The target is the ribonuclease P protein component from Candidatus Moranbacteria.

Target sequence: MLPRKNRLLLLKDFEEIRRAGYFFSSGYIALKTKKNTGQASRFGFSIGIKFSSKAVERNRLKRQLREIIRKNINKIKTGQDTVIFVNKTKEKEFSSEKLETDLFSALKKARLIISIK

Starting minibinder: SEEEKRAIALLNLIEKILKENFSDKEILKKIKKVAKKFSEKEFFEQLLLFIGNLDLDDRMVKLFVKVLEKKDYKKKVKKAYKTGDIVKVLDNQ

Here is the predicted structure of the unmutated complex.
Amino acid sequence: MLPRKNRLLLLKDFEEIRRAGYFFSSGYIALKTKKNTGQASRFGFSIGIKFSSKAVERNRLKRQLREIIRKNINKIKTGQDTVIFVNKTKEKEFSSEKLETDLFSALKKARLIISIK
Amino acid sequence: SEEEKRAIALLNLIEKILKENFSDKEILKKIKKVAKKFSEKEFFEQLLLFIGNLDLDDRMVKLFVKVLEKKDYKKKVKKAYKTGDIVKVLDNQ
């Protein structure tokens, strides 16, 4: 699971990001992101019936995405609150490799990936 | 913030309860004790985040809903669980 410092903890912050965050999308993954006033980047998930009516399938996808973020948190810029969504699709199961590719492509579009130079 | 500290405290207490193999009665008793430490609004809002962030199932949602007193909160938690879209539930109000 994500460390607590990297989790959205308040519903009001989640709502604000959904309402007013900047949207980016790649492949199966979409996100909305907004600067925060803290130092750590924080993440939340909104994966609903548009993806699957089955809670088991929604929970599996969330677990995969959390693990991808956890393993790669040091490659993601700090200071941003991000809510992650899944784009409309017929697919209910995804390889971790494909999810990682799509998530990092969306994060790169959002300028949230640390550049090595 | 103080609000975030309270949210973390509530999250920690609930996660400890969920990791044990308690009966439904014992889980409900422990959740009620936790709920007394927080406002009903705080508990309701954290439950919505739990649906989005944790692997809740029908059993756990049923037990959490029993702790809520306001009928509106019960309805919103159940709808959020069924749909998986906690923001949509709030937008209808």

All structures and binding outcomes here are computer predictions, not measurements.

## Mutant 1

Problem. The template, meaning the best design so far, is the starting binder. Its N12 (helix 1) hydrogen-bonds to target R4, and its N53 backbone (helix 3) to target R66. Is N12H/N53S a predicted upgrade or downgrade?

Solution. Neither; a sideways move, so the template stays. H12 and S53 only graze those arginines, suggesting that neither bond is essential here.

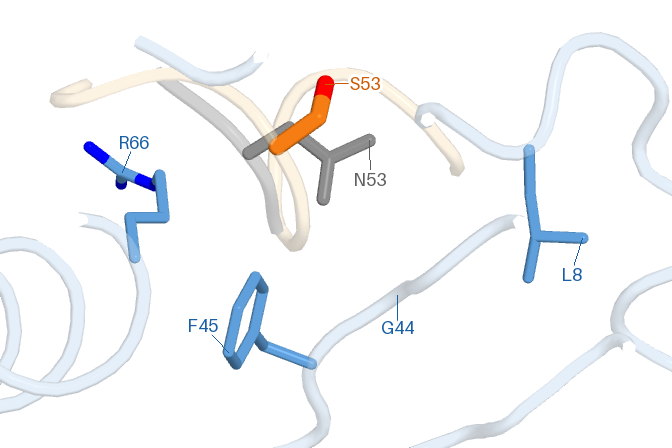
N53S near target L8, G44, F45 and R66, with the old side chain gray, the new one orange and target residues blue. In every panel, a dashed line is a polar contact in that particular model; the text follows the consensus of the predictions, so the two can differ.

## Mutant 2

Problem. Binder E15 (helix 1) forms salt bridges with target R4 and R7, while loop residue D85 grazes target S46. Is E15Q/D85E tolerated without loss of predicted affinity?

Solution. Yes, with affinity about unchanged. Neutral Q15 loses the bridges, but the longer E85 reaches target G48 and hydrogen-bonds to the I49 backbone, perhaps compensating.

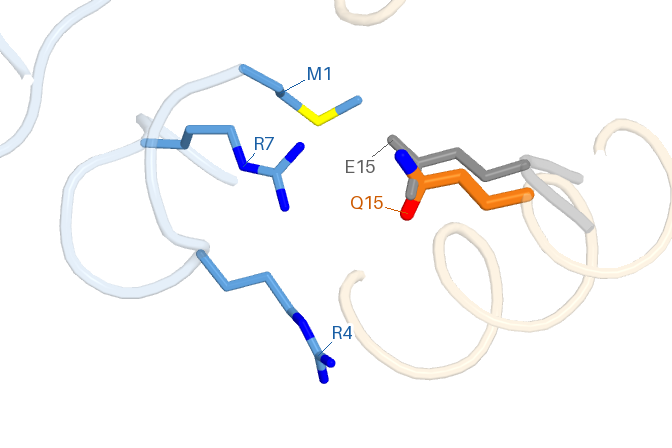
E15Q with target M1, R4 and R7.

## Mutant 3

Problem. Binder E4 (helix 1) touches target L10 and pairs with R42, but lies near the like-charged D13. Binder D85 skims target S46. Would dropping E4K/D85A mean missing a better predicted binder?

Solution. No, it is expected to bind about the same. K4 now neighbors a like charge in target R42, and A85 stays peripheral. The lost salt bridge seems dispensable.

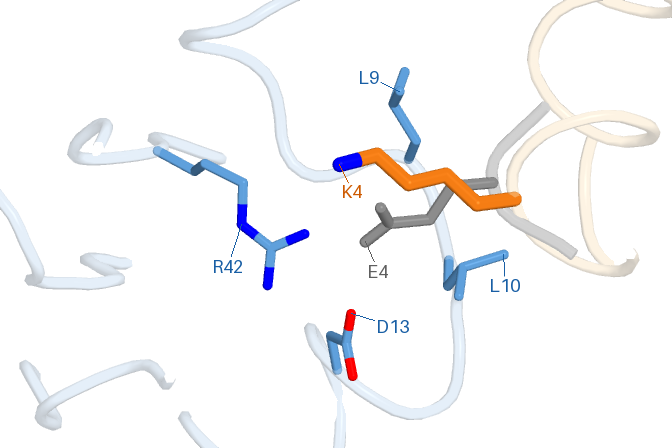
E4K with target L9, L10, D13 and R42.

## Mutant 4

Problem. Binder K82 (helix 5) brushes target I49 and R58, and loop residue L90 rests against target L11 and E15. Say whether K82S/L90F raises predicted binding.

Solution. It doesn't; binding is flat. S82 remains marginal and F90 keeps the target L11 contact, which may be enough.

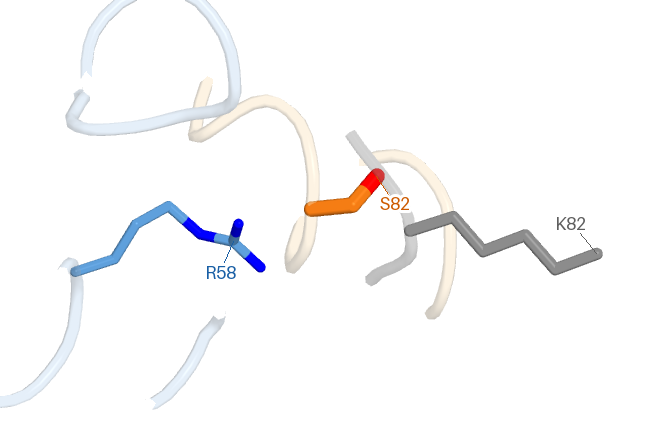
K82S beside target R58.

## Mutant 5

Problem. Binder N53 bonds through its backbone to target R66, and binder K82 has little contact. Is N53D/K82R predicted to be harmful or helpful?

Solution. Helpful, apparently, and it becomes the template. D53 keeps the backbone bond and adds a salt bridge to target R7, while R82 only grazes target I49. The new charge pair is a plausible cause, though neither substitution is tested alone.

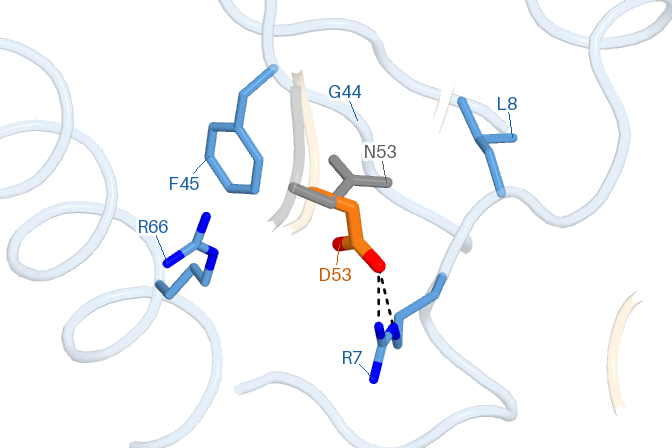
N53D among target R7, L8, G44, F45 and R66.

## Mutant 6

Problem. Binder Q46 (helix 3) hydrogen-bonds to the target L9 backbone, and L54, in the following loop, leans on target M1. Is Q46W/L54Q a predicted upgrade or downgrade?

Solution. Neither. W46 finds no lasting partner, and Q54 only skims target M1 and residues such as R7 and R66. Both original contacts appear expendable.

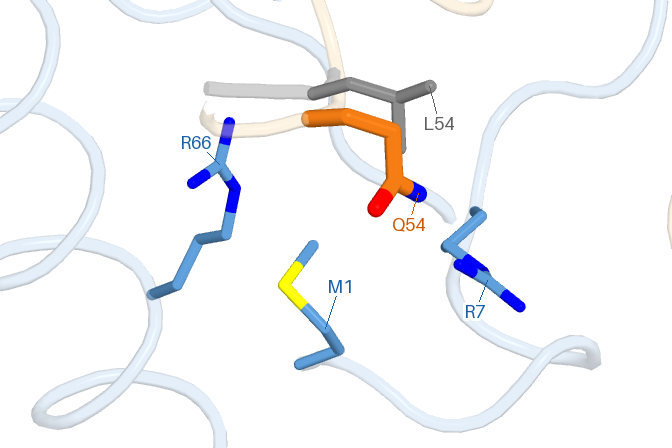
L54Q with target M1, R7 and R66.

## Mutant 7

Problem. Binder E15 now pairs with target R7, and the I51 backbone (helix 3) bonds to target K62. Does predicted affinity survive E15Q/I51P?

Solution. No, some is lost. Q15 hydrogen-bonds to target R4 and P51 keeps its backbone bond, but binder D53 loses its bridge to R7. Since E15Q was tolerated in mutant 2, proline straining the helix is the likelier cause.

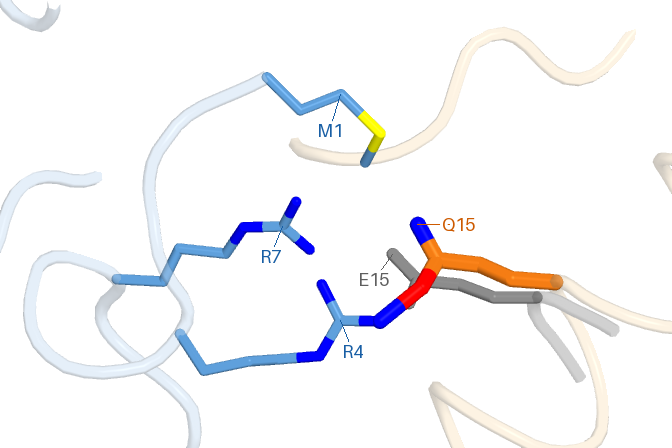
E15Q beside target M1, R4 and R7.

## Mutant 8

Problem. Binder L11 (helix 1) lies against target R7, and binder D53 engages target R7 and R66. Would discarding L11N/D53F forfeit a predicted gain?

Solution. No, modelled binding is about the same. N11 hydrogen-bonds to target R7. F53 keeps the backbone bond and covers target R7, G44, F45 and R66, so packing may replace the charge pair.

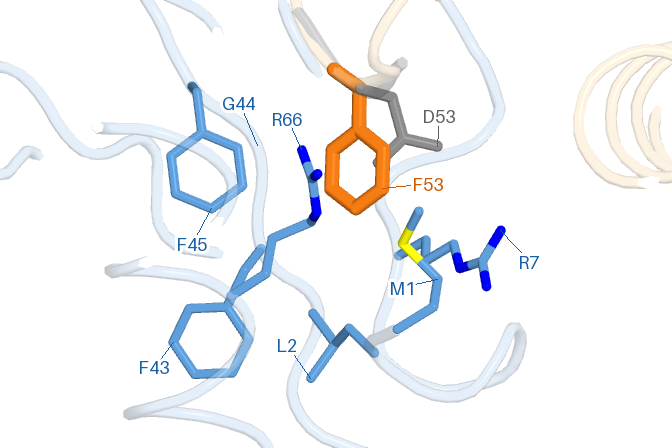
D53F with target residues including R7, G44, F45 and R66.

## Mutant 9

Problem. In helix 3, binder E45 touches target L11 and binder Q46 bonds to the target L9 backbone. Say whether E45F/Q46K raises predicted binding.

Solution. It doesn't; it lowers it. F45 still touches target L11, while K46 has no stable contact. Mutant 6 lost the same bond harmlessly, so the cause may instead be added positive charge facing a basic target.

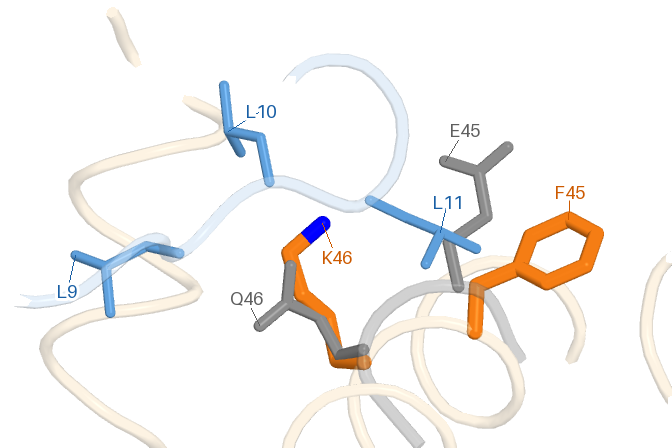
E45F/Q46K near target L9, L10 and L11.

## Mutant 10

Problem. Binder N12 hydrogen-bonds to target R4, and binder L54 contacts target M1. Is N12Q/L54K expected to harm or help binding?

Solution. Harm, apparently. Q12 touches target R4 without the bond, and K54 brings positive charge close to target R7. Repulsion is the likelier explanation, since N12H and L54Q gave up the original contacts without evident cost.

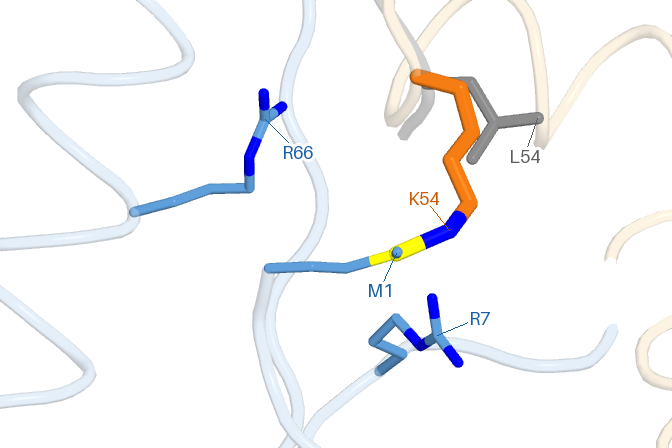
L54K with target M1, R7 and R66.

## Mutant 11

Problem. Binder E4 touches target L9 and L10 and pairs with R42, while binder L90 meets target L11 and E15. Is E4Y/L90I a predicted upgrade or downgrade?

Solution. A downgrade. Y4 retains only target L9, and I90 only target L11. Mutants 3 and 4 tolerated similar losses, so the contacts do not explain this result well.

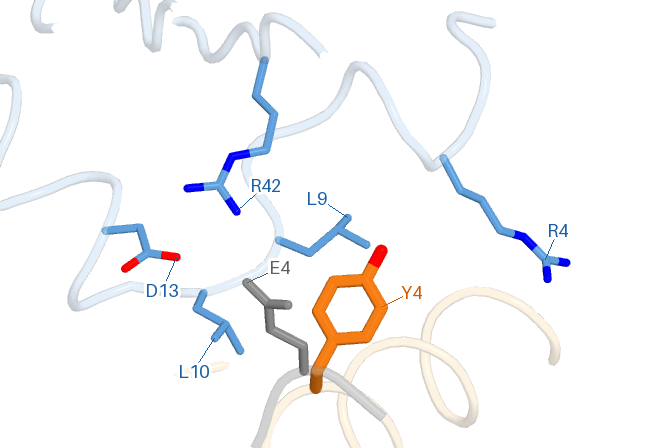
E4Y with target R4, L9, L10, D13 and R42.

## Mutant 12

Problem. Binder D53 pairs with target R7 and bonds to R66, while binder L54 rests on target M1. Is D53F/L54G tolerated without loss of predicted affinity?

Solution. Yes, and affinity even improves greatly, making this the template. F53 spreads across target L2, R7, F43, G44, F45 and R66. G54 makes little contact, and binder E15 and D55 now meet target M1. D53F brought no gain in mutant 8, so glycine may matter, perhaps by letting the chain turn more freely after helix 3.

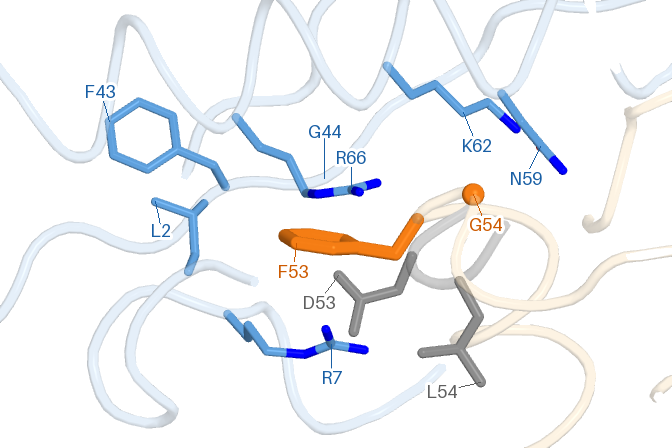
D53F/L54G with target residues including L2, R7, F43, K62 and R66.

## Mutant 13

Problem. In helix 3, binder L48 grazes target L11 and the binder I51 backbone bonds to target K62. Would dropping L48D/I51R mean missing a better predicted binder?

Solution. No, drop it; modelled binding declines sharply. D48 and R51 make only faint contact, and binder positions 51 and 52 both lose their backbone bonds to target K62. Charges replacing hydrophobic side chains may unsettle the helix that presents this backbone.

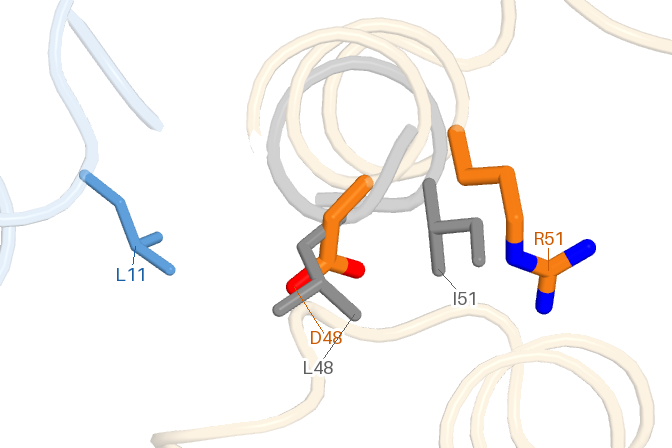
L48D/I51R with target L11.

## Mutant 14

Problem. In helix 1, binder A7 sits against target L9, and binder N12 touches and bonds to target R4. Say whether A7W/N12E raises predicted binding.

Solution. It doesn't; it lowers it greatly. W7 reaches target R4, R7 and L9, but E12 has no lasting partner, and binder E3 and E4 leave target L10. The bulky ring probably displaces the helix.

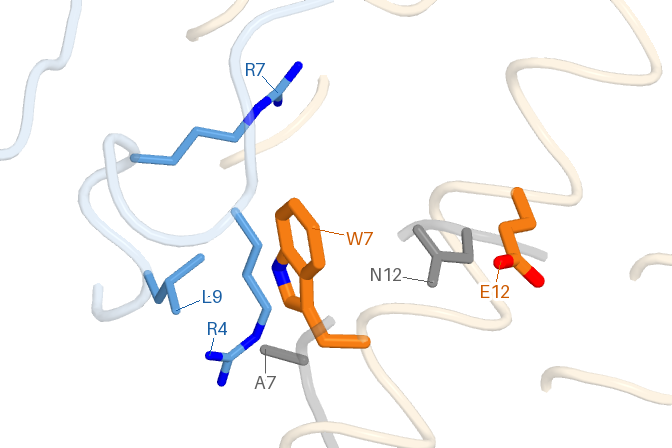
A7W/N12E with target R4, R7 and L9, the old binder laid onto the new pose.

## Mutant 15

Problem. Binder I8 (helix 1) contacts target L9, and binder F53 covers a broad patch including target R7 and F45. Is I8R/F53N harmful or helpful to predicted binding?

Solution. Helpful, apparently, and it becomes the template. R8 still lies against target L9, presumably through its aliphatic stem, and N53 keeps only the backbone bond to target R66. Binder F50 gains target R7, and binder K19 gains target M1. Credit cannot be divided, but the ring at 53 appears unnecessary.

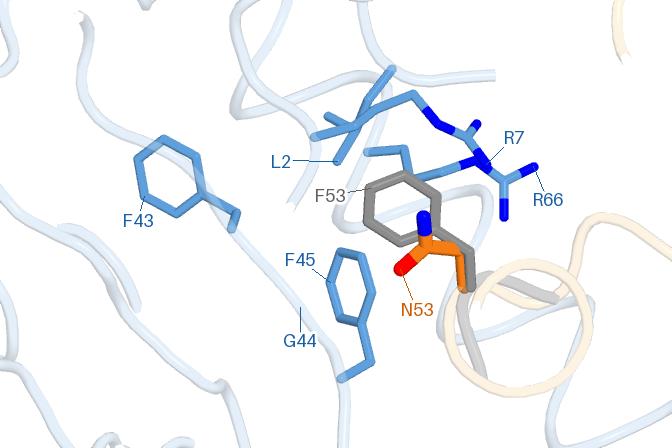
F53N with target L2, R7, F43, G44, F45 and R66.

## Mutant 16

Problem. In helix 3, binder F50 rests against target R7, and the binder G52 backbone bonds to target K62. Is F50E/G52F a predicted upgrade or downgrade?

Solution. A large downgrade. E50 scarcely reaches target R7 despite its opposite charge. F52 keeps the bond and touches target F14, but binder L18 and K19 lose target M1. Removing one ring may weaken packing, while adding the other may crowd a close approach.

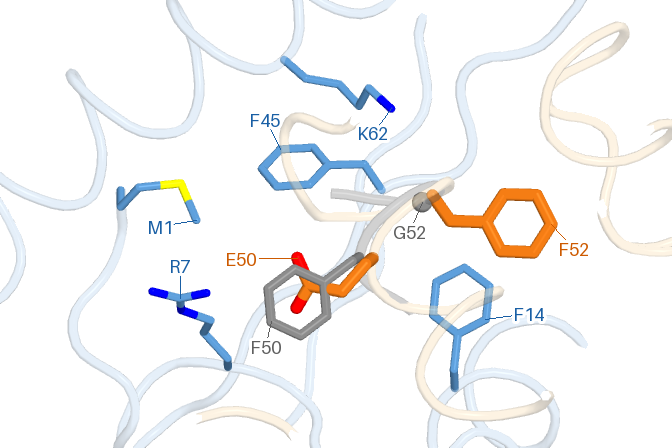
F50E/G52F with target M1, R7, F14, F45 and K62.

## Mutant 17

Problem. Binder A7 touches target L9, and binder F50 touches target R7. Is A7Y/F50W tolerated without loss of predicted affinity?

Solution. No, much is lost. Y7 only brushes target L9, W50 has no stable contact, and binder D55 and L56 lose their links to target R66 and N59. The larger rings probably do not fit, echoing A7W.

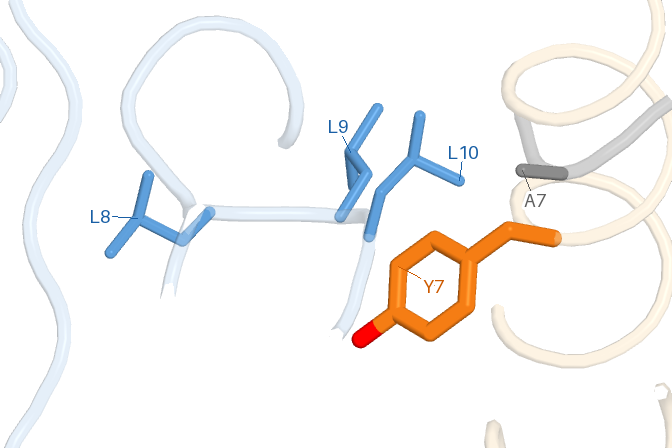
A7Y near target L8, L9 and L10.

## Mutant 18

Problem. Binder L11 lies against target R7, and binder G52 bonds to target K62. Would discarding L11N/G52K forfeit a predicted gain?

Solution. No, modelled binding declines. N11 bonds to target R7 and touches L9, while K52 keeps its backbone bond and reaches target F14. L11N was tolerated in mutant 8, so suspicion falls on a side chain at 52, as with G52F.

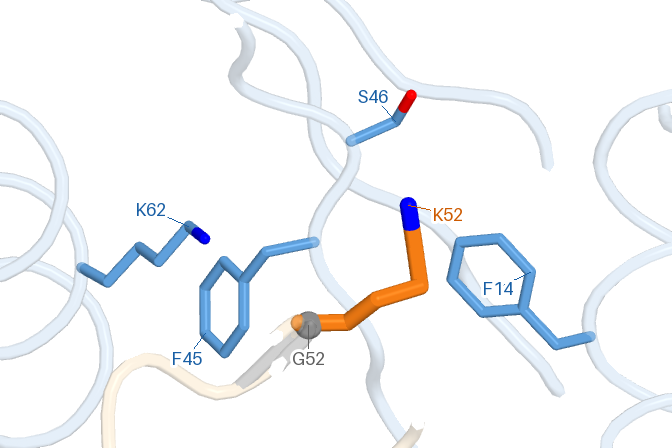
G52K with target F14, F45, S46 and K62.

## Mutant 19

Problem. Binder R8 contacts target L9, and the backbone of loop residue L56 bonds to target N59. Say whether R8W/L56A raises predicted binding.

Solution. It doesn't; it lowers it greatly. W8 touches target R4 and L9 and A56 keeps the bond, yet binder E15, L18 and K19 lose packing against target R4 or M1. Tryptophan may shift helix 1, or alanine may leave the loop less supported.

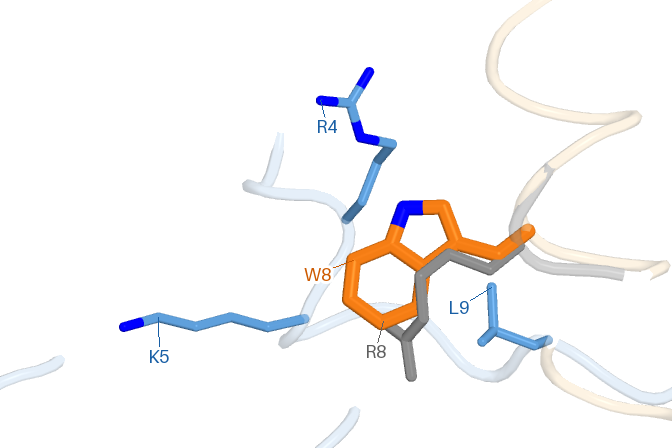
R8W with target R4, K5 and L9.

## What the predictions favor

The best design is mutant 15, which carries I8R/L54G/K82R relative to the start and is predicted to bind far better, with a confidently modelled interface.

Final sequence: SEEEKRARALLNLIEKILKENFSDKEILKKIKKVAKKFSEKEFFEQLLLFIGNGDLDDRMVKLFVKVLEKKDYKKKVKKAYRTGDIVKVLDNQ

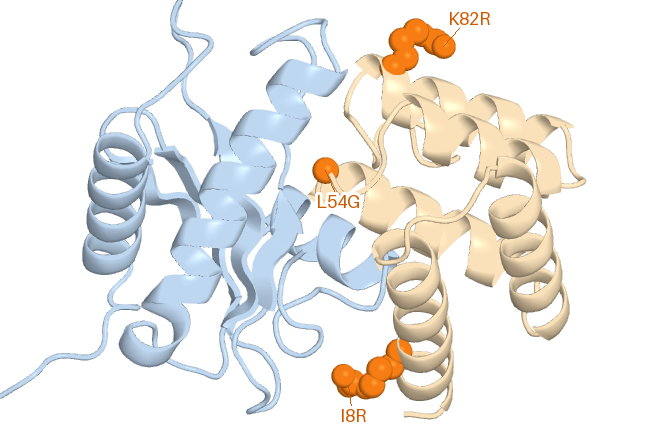
The final complex, target pale blue and binder pale orange, with side chains that differ from the start as orange spheres.

Every mutant pairs two substitutions, so preferences at single positions are inferences. The predictions favor a binder whose helix 1 lies along target M1, R4, R7, L9 and L10. That helix suits a small residue at 7, arginine at 8 and asparagine at 12, with E15, L18 and K19 meeting the target's N-terminus. Hydrophobic binder residues L48, L49, I86, V87 and L90 cover target L10, L11, F14 and their neighbors.

The end of helix 3 and its loop offer backbone bonds to target N59, K62 and R66, and binder D55 pairs with target R7 and R66. This stretch appears to favor phenylalanine at 50, isoleucine at 51 and glycine at 52 and 54, while 53 accepts varied side chains. Helix 5 adds backbone bonds to target I49 and R58.

The predictions argue against large aromatics at binder 7 or 8, proline or charge at 51, charge at 48, any side chain at 52, and lysine at 46 or 54. On this target, preserving a close backbone fit seems to count for more than adding contacts or salt bridges.